Scientist: A proline at the start of a helix sits in the middle of the site on our target, a stress-response A/B barrel domain-containing protein from Flammeovirgaceae. The binder is a nanobody.

Target sequence: MINHTVLFKLKEETTATQKQELIDALQALGGKIDELKEIQVKENFSDRSKGFDVVLYSIFDSKADLESYQVHPAHVKVVGENVKPILADILVADIEY

Starting nanobody: QLQLVESGGGLVQAGGSMRLSCAASGSISKYVMGWHRQAPGKQRELVAAIYREDTDYDDSVKGRFTISRDNTKNTVYLQMNSLKVEDTAVYYCARLTRSILYEWYWGQGTQVTVSS

Folding the sequences together gives this model.
């Protein structure tokens, strides 16, 4: 099993609407990508977040399935349209369990 | 170095159809391929993408446009049906890089003009 966790720091000028659109677009990938076994995209409530306000939690059966997800056309579209325009920084944790 | 060459663009009347082709100088079979478009005064936007059997489309073209590829010819196609004036743009073929930044290698573009 693979856990793919992503923390997003958004640009200072990002609106609440843009943040919600990012969350919704990423969450919707769960219905489009078979390899994506679980996905949750939520606001980070920690006071130690260092400005990483949005967290994506996801589960895959294998590293190969994670790779397929990352190159899936639906994921590519969301990254280009919803992530890159508002992204200030990103941190990724990939763990096998 | 990869080269992508688009063809098939031109002038078409609204309601018409057009097929774009993109010839690659190298293999495309293991890459995400896409078509982007840039209308006058607009930013370049992803219209359609394909990886193996998987496809995705911008909502504005879904049901009207179809992306396909022929790996033996290293060629990607965009079939555009029920064209609208709003589809007028320069259309770019692109191959997604294998970098973690998801950058695109671009072709030179082909103009599609839809007249009313």
């Amino acid at each position: 099993m693979i856990n793919h966790t992503v923390l997003f720091k958004l640009k200072e000028e990002t609106t609440a609407t843009q943040k919600q659109e990012l969350i919704d677009a990423l969450q919707a990938l769960g219905g489009k990508i078979d390899e994506l076994k679980e996905i949750q995209v939520k606001e980070n409530f920690s006071d130690r977040s260092k400005g990483f306000d949005v967290v994506l939690y996801s589960i895959f059966d294998s590293k190969a399935d994670l790779e397929s997800y990352q190159v899936h056309p639906a994921h590519v579209k969301v990254v280009g349209e919803n992530v890159k325009p508002i992204l200030a920084d990103i941190l990724v944790a990939d763990i096998e369990y | 170095q990869l080269q992508l060459v688009e063809s098939g663009g031109g002038l078409v009347q609204a309601g018409g159809s057009m097929r774009l082709s993109c010839a690659a100088s190298g293999s495309i079979s293991k890459y995400v391929m896409g078509w982007h478009r840039q209308a006058p005064g607009k930013q370049r936007e992803l219209v359609a993408a394909i990886y193996r059997e998987d496809t995705d489309y911008d909502d504005s073209v879904k049901g009207r446009f179809t992306i396909s590829r022929d790996n033996t010819k290293n060629t990607v196609y965009l079939q555009m049906n029920s064209l609208k004036v709003e589809d007028t743009a320069v259309y770019y073929c692109a191959r997604l890089t294998r970098s973690i930044l998801y950058e695109w290698y671009w072709g030179q573009g082909t103009q599609v003009t839809v007249s009313s």

How do they meet?

Colleague: The structures and binding changes here are a computational model's predictions, not observations. Numbering runs sequentially along each chain, with no antibody scheme. That proline is target P73, within a mostly helical stretch from Q70 to K84. The nanobody's CDR2 gathers around it, while CDR1 and CDR3 meet at target V76. Every substitution is in the nanobody and is judged against the parent sequence, the best design so far.

Scientist: In CDR3, L101 makes a backbone hydrogen bond to target K84. Can L101W be regarded as beneficial?

Colleague: Yes, it is predicted to be beneficial, and W101 joins the parent sequence. The backbone bond persists and no new contact appears, so the contacts leave the gain unexplained.

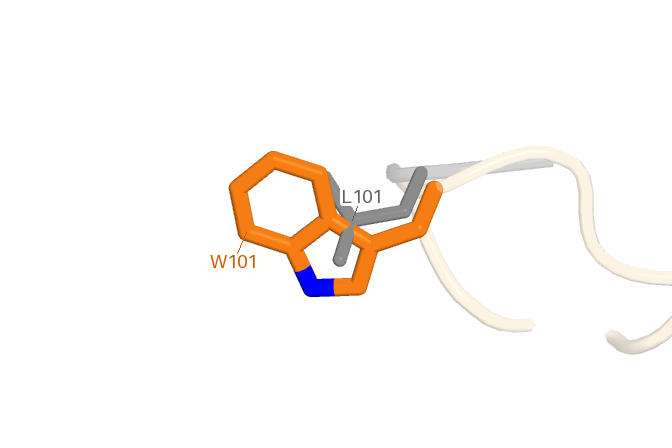
Close-up of L101W, with the old side chain gray and the new one orange; target residues, blue in these close-ups, are too distant to be drawn here. In every panel, a dashed line is a polar contact in that particular model; a bond that most other predictions lack is treated as absent in the text.

Scientist: V32 in CDR1 touches target V71 and V76, and Y51 in CDR2 rests against target V71 and P73. Would swapping the parent sequence for a V32I and Y51R variant be an improvement?

Colleague: No, a large predicted setback, with no reliable placement on the target. A charged arginine probably suits this nonpolar patch poorly, though the bulkier isoleucine may contribute.

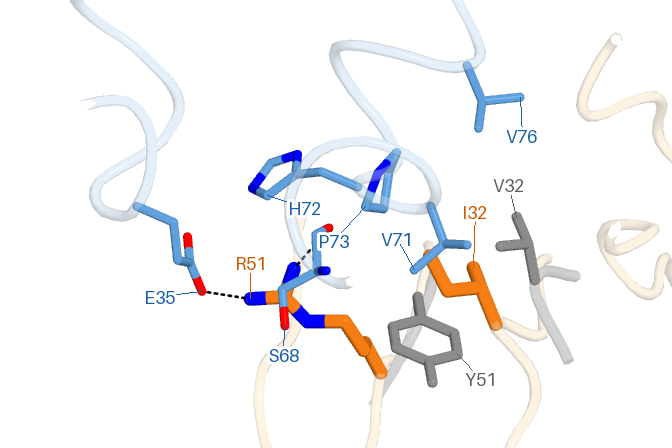
V32I and Y51R, with target residues including V71, P73 and V76.

Scientist: D54 in CDR2 lies against target H72 and P73. Is D54F likely to hurt the interaction?

Colleague: Yes, it is expected to hurt badly. Phenylalanine touches the same residues, so the contacts don't explain the loss. Perhaps this part of the loop needs a small or polar side chain.

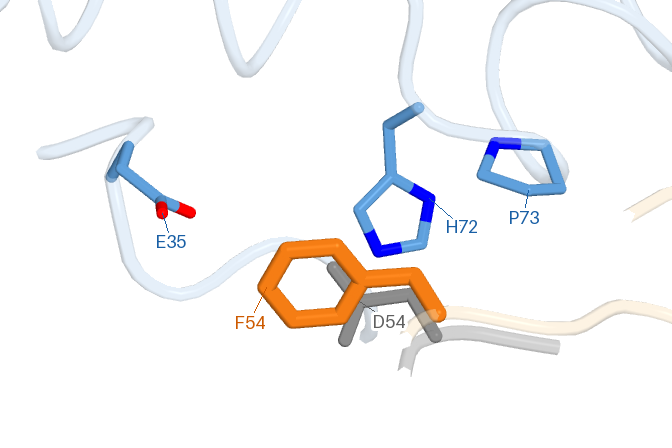
D54F, with target E35, H72 and P73.

Scientist: Y102 in CDR3 hydrogen-bonds to the backbone of target Q70, nestles against H75, V76 and V79, and makes a backbone hydrogen bond to K84. Does the Y102P variant bind less well than the parent sequence?

Colleague: Yes, far less well in the prediction, and no dependable complex emerges. Proline lacks the aromatic ring, the hydroxyl and the backbone NH, so it probably sacrifices packing and hydrogen bonding together.

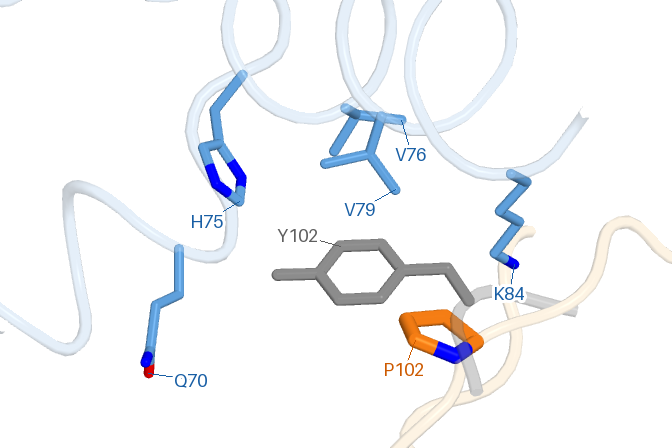
Y102P, with target Q70, H75, V76, V79 and K84.

Scientist: L96 in CDR3 presses on target V76. Is L96F beneficial for engaging the target?

Colleague: No, it is predicted to be strongly detrimental, and the binding geometry becomes uncertain. Both side chains are hydrophobic, which suggests the larger, rigid ring is the wrong shape for the space.

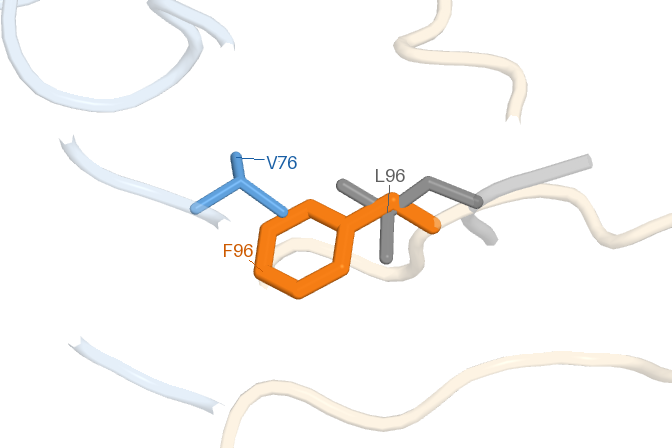
L96F, with target V76.

Scientist: Back to Y102, with its hold on target Q70, H75, V76, V79 and K84. Would moving to the Y102K variant improve things?

Colleague: No, a major computed setback, without a trustworthy pose. Lysine keeps an ordinary backbone yet fails as proline does, which points to the tyrosine side chain itself as important.

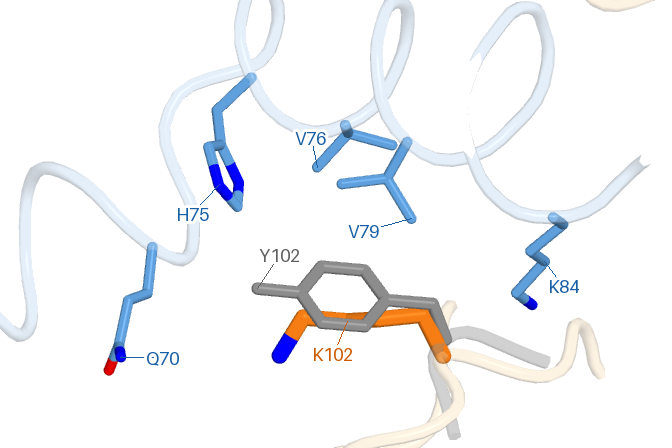
Y102K, with target Q70, H75, V76, V79 and K84.

Scientist: In CDR2, T55 grazes target P73, while D56 sits against P73 and A74. Are T55I and D56F together likely to hurt?

Colleague: Yes, the modelled interaction suffers greatly, and the nanobody cannot be placed with confidence. A ring at 56 may crowd the start of the helix, but its effect can't be separated from that of T55I.

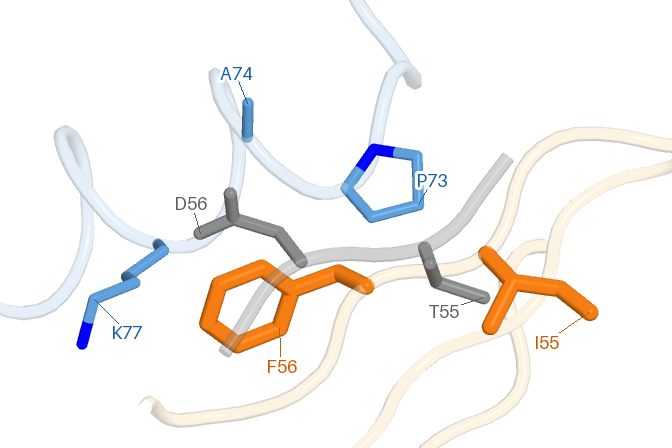
T55I and D56F, with target P73, A74 and K77.

Scientist: E103 in CDR3 only brushes target K84. Does the E103D variant bind less well?

Colleague: No, it is predicted to bind better, and D103 is carried forward with W101. Aspartate forms a salt bridge with target K84. The charge is unchanged, so the shorter side chain presumably holds it in a better position.

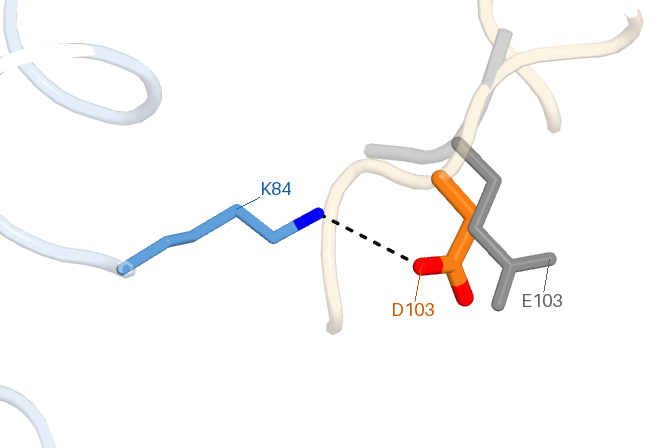
E103D, with target K84.

Scientist: W104 in CDR3 leans on target V76. Can W104F be counted as beneficial?

Colleague: No, it is computed to be highly detrimental, leaving no convincing bound arrangement. Being aromatic seems insufficient here; tryptophan's broader ring may be needed to cover the valine or brace the loop.

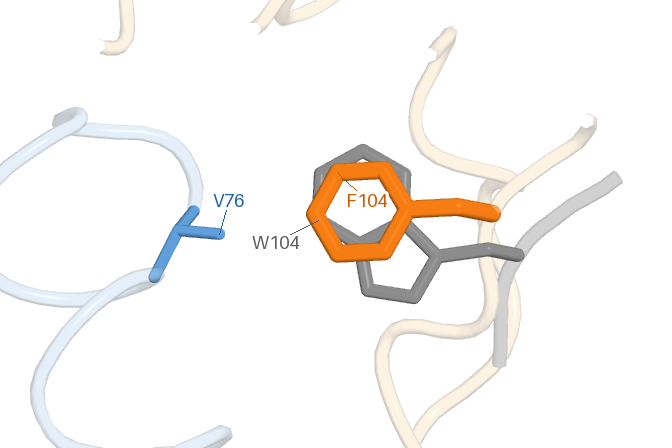
W104F, with target V76.

Scientist: Y51 covers target V71 and P73, and Y57, also in CDR2, scarcely reaches target K77. Would a variant with Y51F and Y57W improve on the parent sequence?

Colleague: No, a predicted setback. F51 keeps the same partners, W57 makes a backbone hydrogen bond to target K77, and nanobody D59 gains a salt bridge with that lysine. Those added contacts don't account for the decline, and neither substitution is isolated.

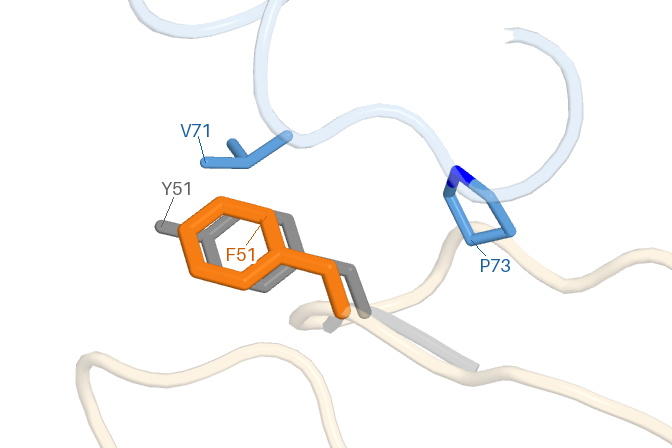
Y51F, with target V71 and P73.

Scientist: V32 meets target V71 and V76, and Y51 meets V71 and P73. Is pairing V32I with Y51V likely to harm the interaction?

Colleague: Yes, severe harm is predicted, with no well-defined complex. Valine may be too short to replace the ring at 51. V32I is again present, though, and could share the blame.

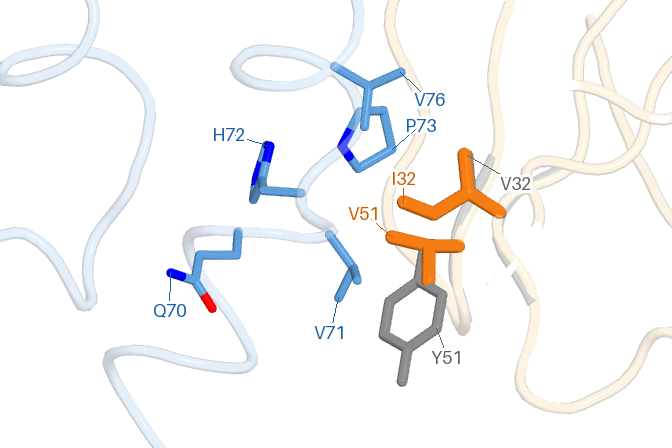
V32I and Y51V laid onto the earlier design's pose, with target residues including V71, P73 and V76.

Scientist: D56 borders target P73 and A74. Does the variant with only D56W bind less well than the parent sequence?

Colleague: Yes, far less well, as modelled. W56 touches target P73 and K77, while nanobody I100 and W101 reach target I90 and L87, respectively. However, nanobody V32 loses target V76, framework L46 loses K77, and A49 in CDR2 loses P73. The bulky ring appears to push the nanobody into a different seating.

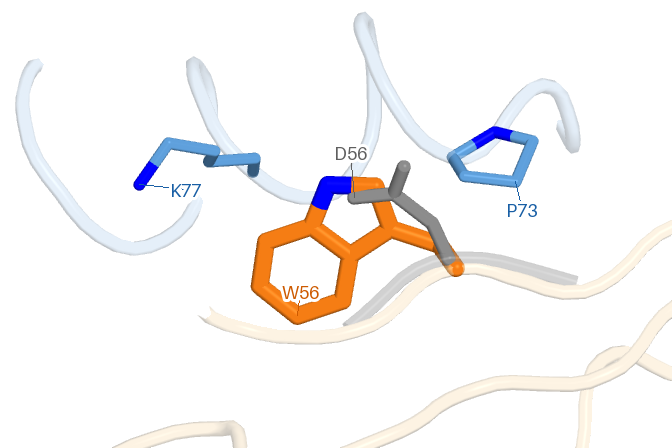
D56W, with the old binder laid onto the new pose beside target P73 and K77.

Scientist: What about Y51I alone, replacing the ring over target V71 and P73? Is that beneficial?

Colleague: No, it is very detrimental in the prediction. Isoleucine still touches both residues, so contact alone doesn't explain it. A flat aromatic face probably fits against proline better than a branched chain does.

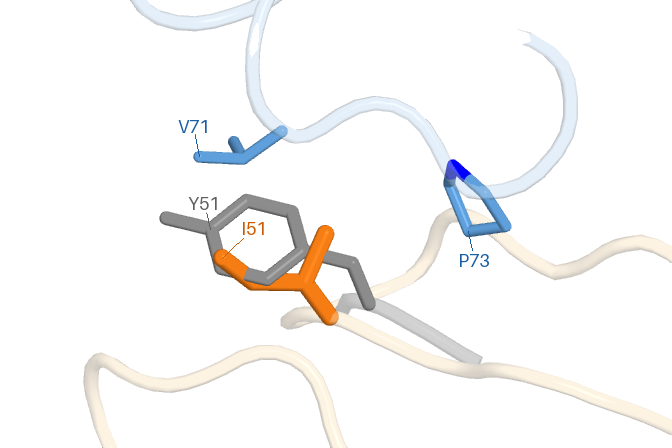
Y51I, with target V71 and P73.

Scientist: I50 in CDR2 makes glancing contact with target P73, next to Y51 on V71 and P73. Would taking I50V with Y51F be an improvement?

Colleague: No, it's a lateral change in predicted binding, so the parent sequence stays. V50 remains marginal and F51 keeps the ring's contacts. That suggests the hydroxyl at 51 is dispensable, and makes Y57W the likelier culprit in the earlier pairing.

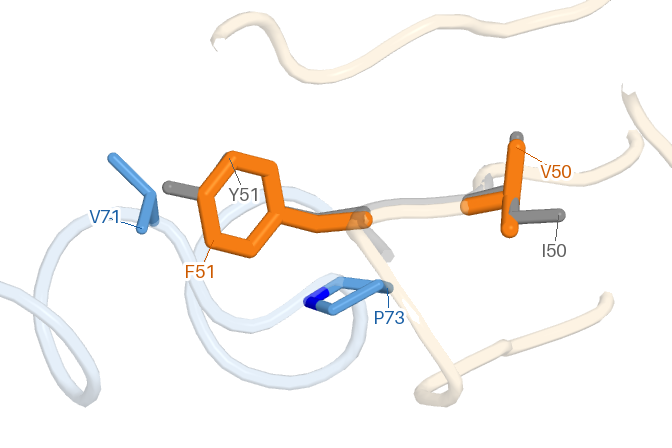
I50V and Y51F, with target V71 and P73.

Scientist: D58 in CDR2 sits near target E81, another negative charge, and D103 has its salt bridge to target K84. Are D58E and D103T likely to hurt?

Colleague: No, the interaction is expected to stay about the same, and neither is kept. E58 just skims target K77, T103 hydrogen-bonds to K84, and nanobody W101 settles against target V79, K84 and L87. Less repulsion and extra packing may offset the lost salt bridge.

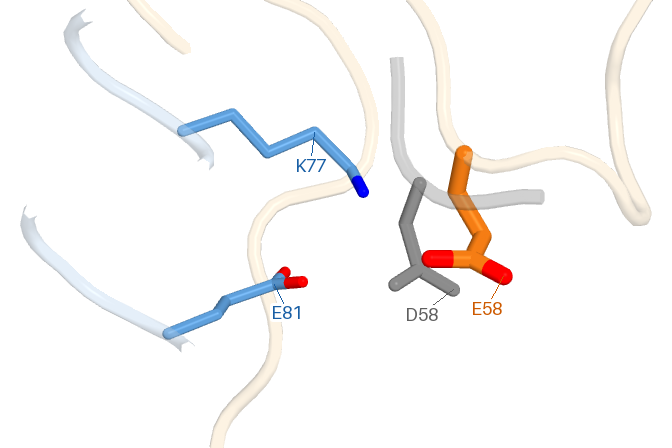
D58E, with target K77 and E81.

Scientist: Take I50 again, at the edge of target P73, and Y51, over V71 and P73. Does a variant with I50L and Y51K bind less well?

Colleague: Yes, its computed binding is much poorer, and its position on the target is unresolved. Losing the ring at 51 is a plausible cause, as with arginine, valine and isoleucine, although I50L may add to it.

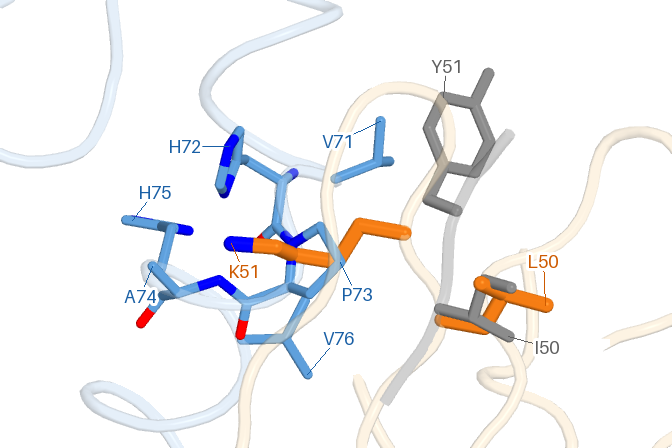
I50L and Y51K laid onto the earlier design's pose, with target V71 through V76.

Scientist: L96 contacts target V76, and D103 pairs with target K84. Can L96R with D103G be regarded as beneficial?

Colleague: No, the pair is predicted to be deeply detrimental, and yields no reliable pose. Arginine brings charge to a hydrophobic contact, while glycine removes the acid and may loosen the loop. Either could be responsible.

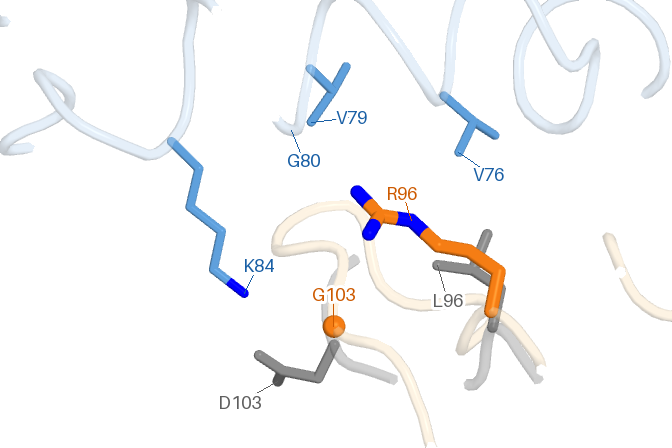
L96R and D103G, with target V76, V79, G80 and K84.

Scientist: Y51 lies on target V71 and P73, and D56 on P73 and A74. Would swapping the parent sequence for a Y51F and D56V variant improve binding?

Colleague: Yes, a predicted improvement, and both are kept. F51 holds the same contacts, and V56 touches target P73, A74 and now K77, although nanobody A49 loses P73. A compact hydrophobic side chain may fit where large rings don't. The other Y51F variants hint that valine drives the gain, but none isolates it.

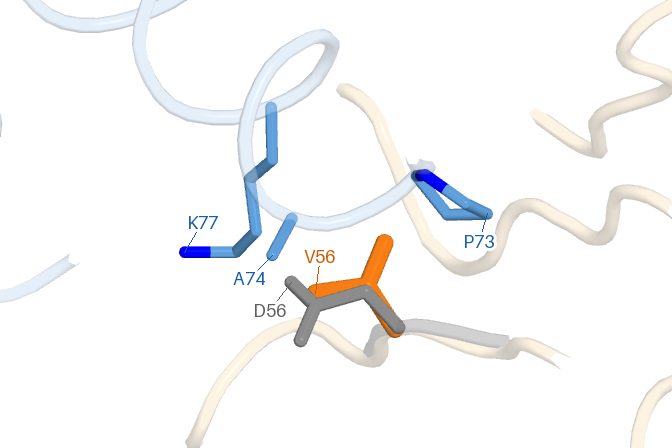
D56V, with target P73, A74 and K77.

Scientist: Which design is best overall?

Colleague: The one carrying Y51F, D56V, L101W and E103D. It is predicted to bind far better than the start, with a confidently modelled interface.

Its sequence: QLQLVESGGGLVQAGGSMRLSCAASGSISKYVMGWHRQAPGKQRELVAAIFREDTVYDDSVKGRFTISRDNTKNTVYLQMNSLKVEDTAVYYCARLTRSIWYDWYWGQGTQVTVSS

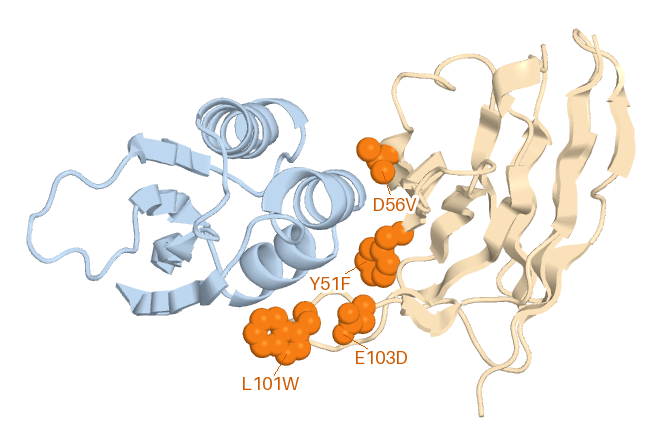
The whole final complex, with the target pale blue, the binder pale orange and the side chains that differ from the start as orange spheres.

Scientist: So what does this target want from a binder?

Colleague: The predictions favor closely fitted nonpolar side chains around target P73 and V76. On the proline side, that means phenylalanine or tyrosine at nanobody position 51 and aspartate retained at 54, with a compact valine at 56 doing well alongside F51. Around target V76, they favor keeping nanobody V32, L96, W104 and Y102, whose hydroxyl can also reach the backbone of target Q70. Target K84 takes backbone hydrogen bonds from nanobody positions 101 and 102 and a salt bridge from a short acid at 103. Tryptophan is preferred to leucine at 101.

They disfavor large rings at 54, 56 and 96, a smaller ring at 104, and any of the tested nonaromatic replacements at 51 or 102. Extra contacts alone don't ensure better predicted binding; the size and shape of each side chain appear to matter more.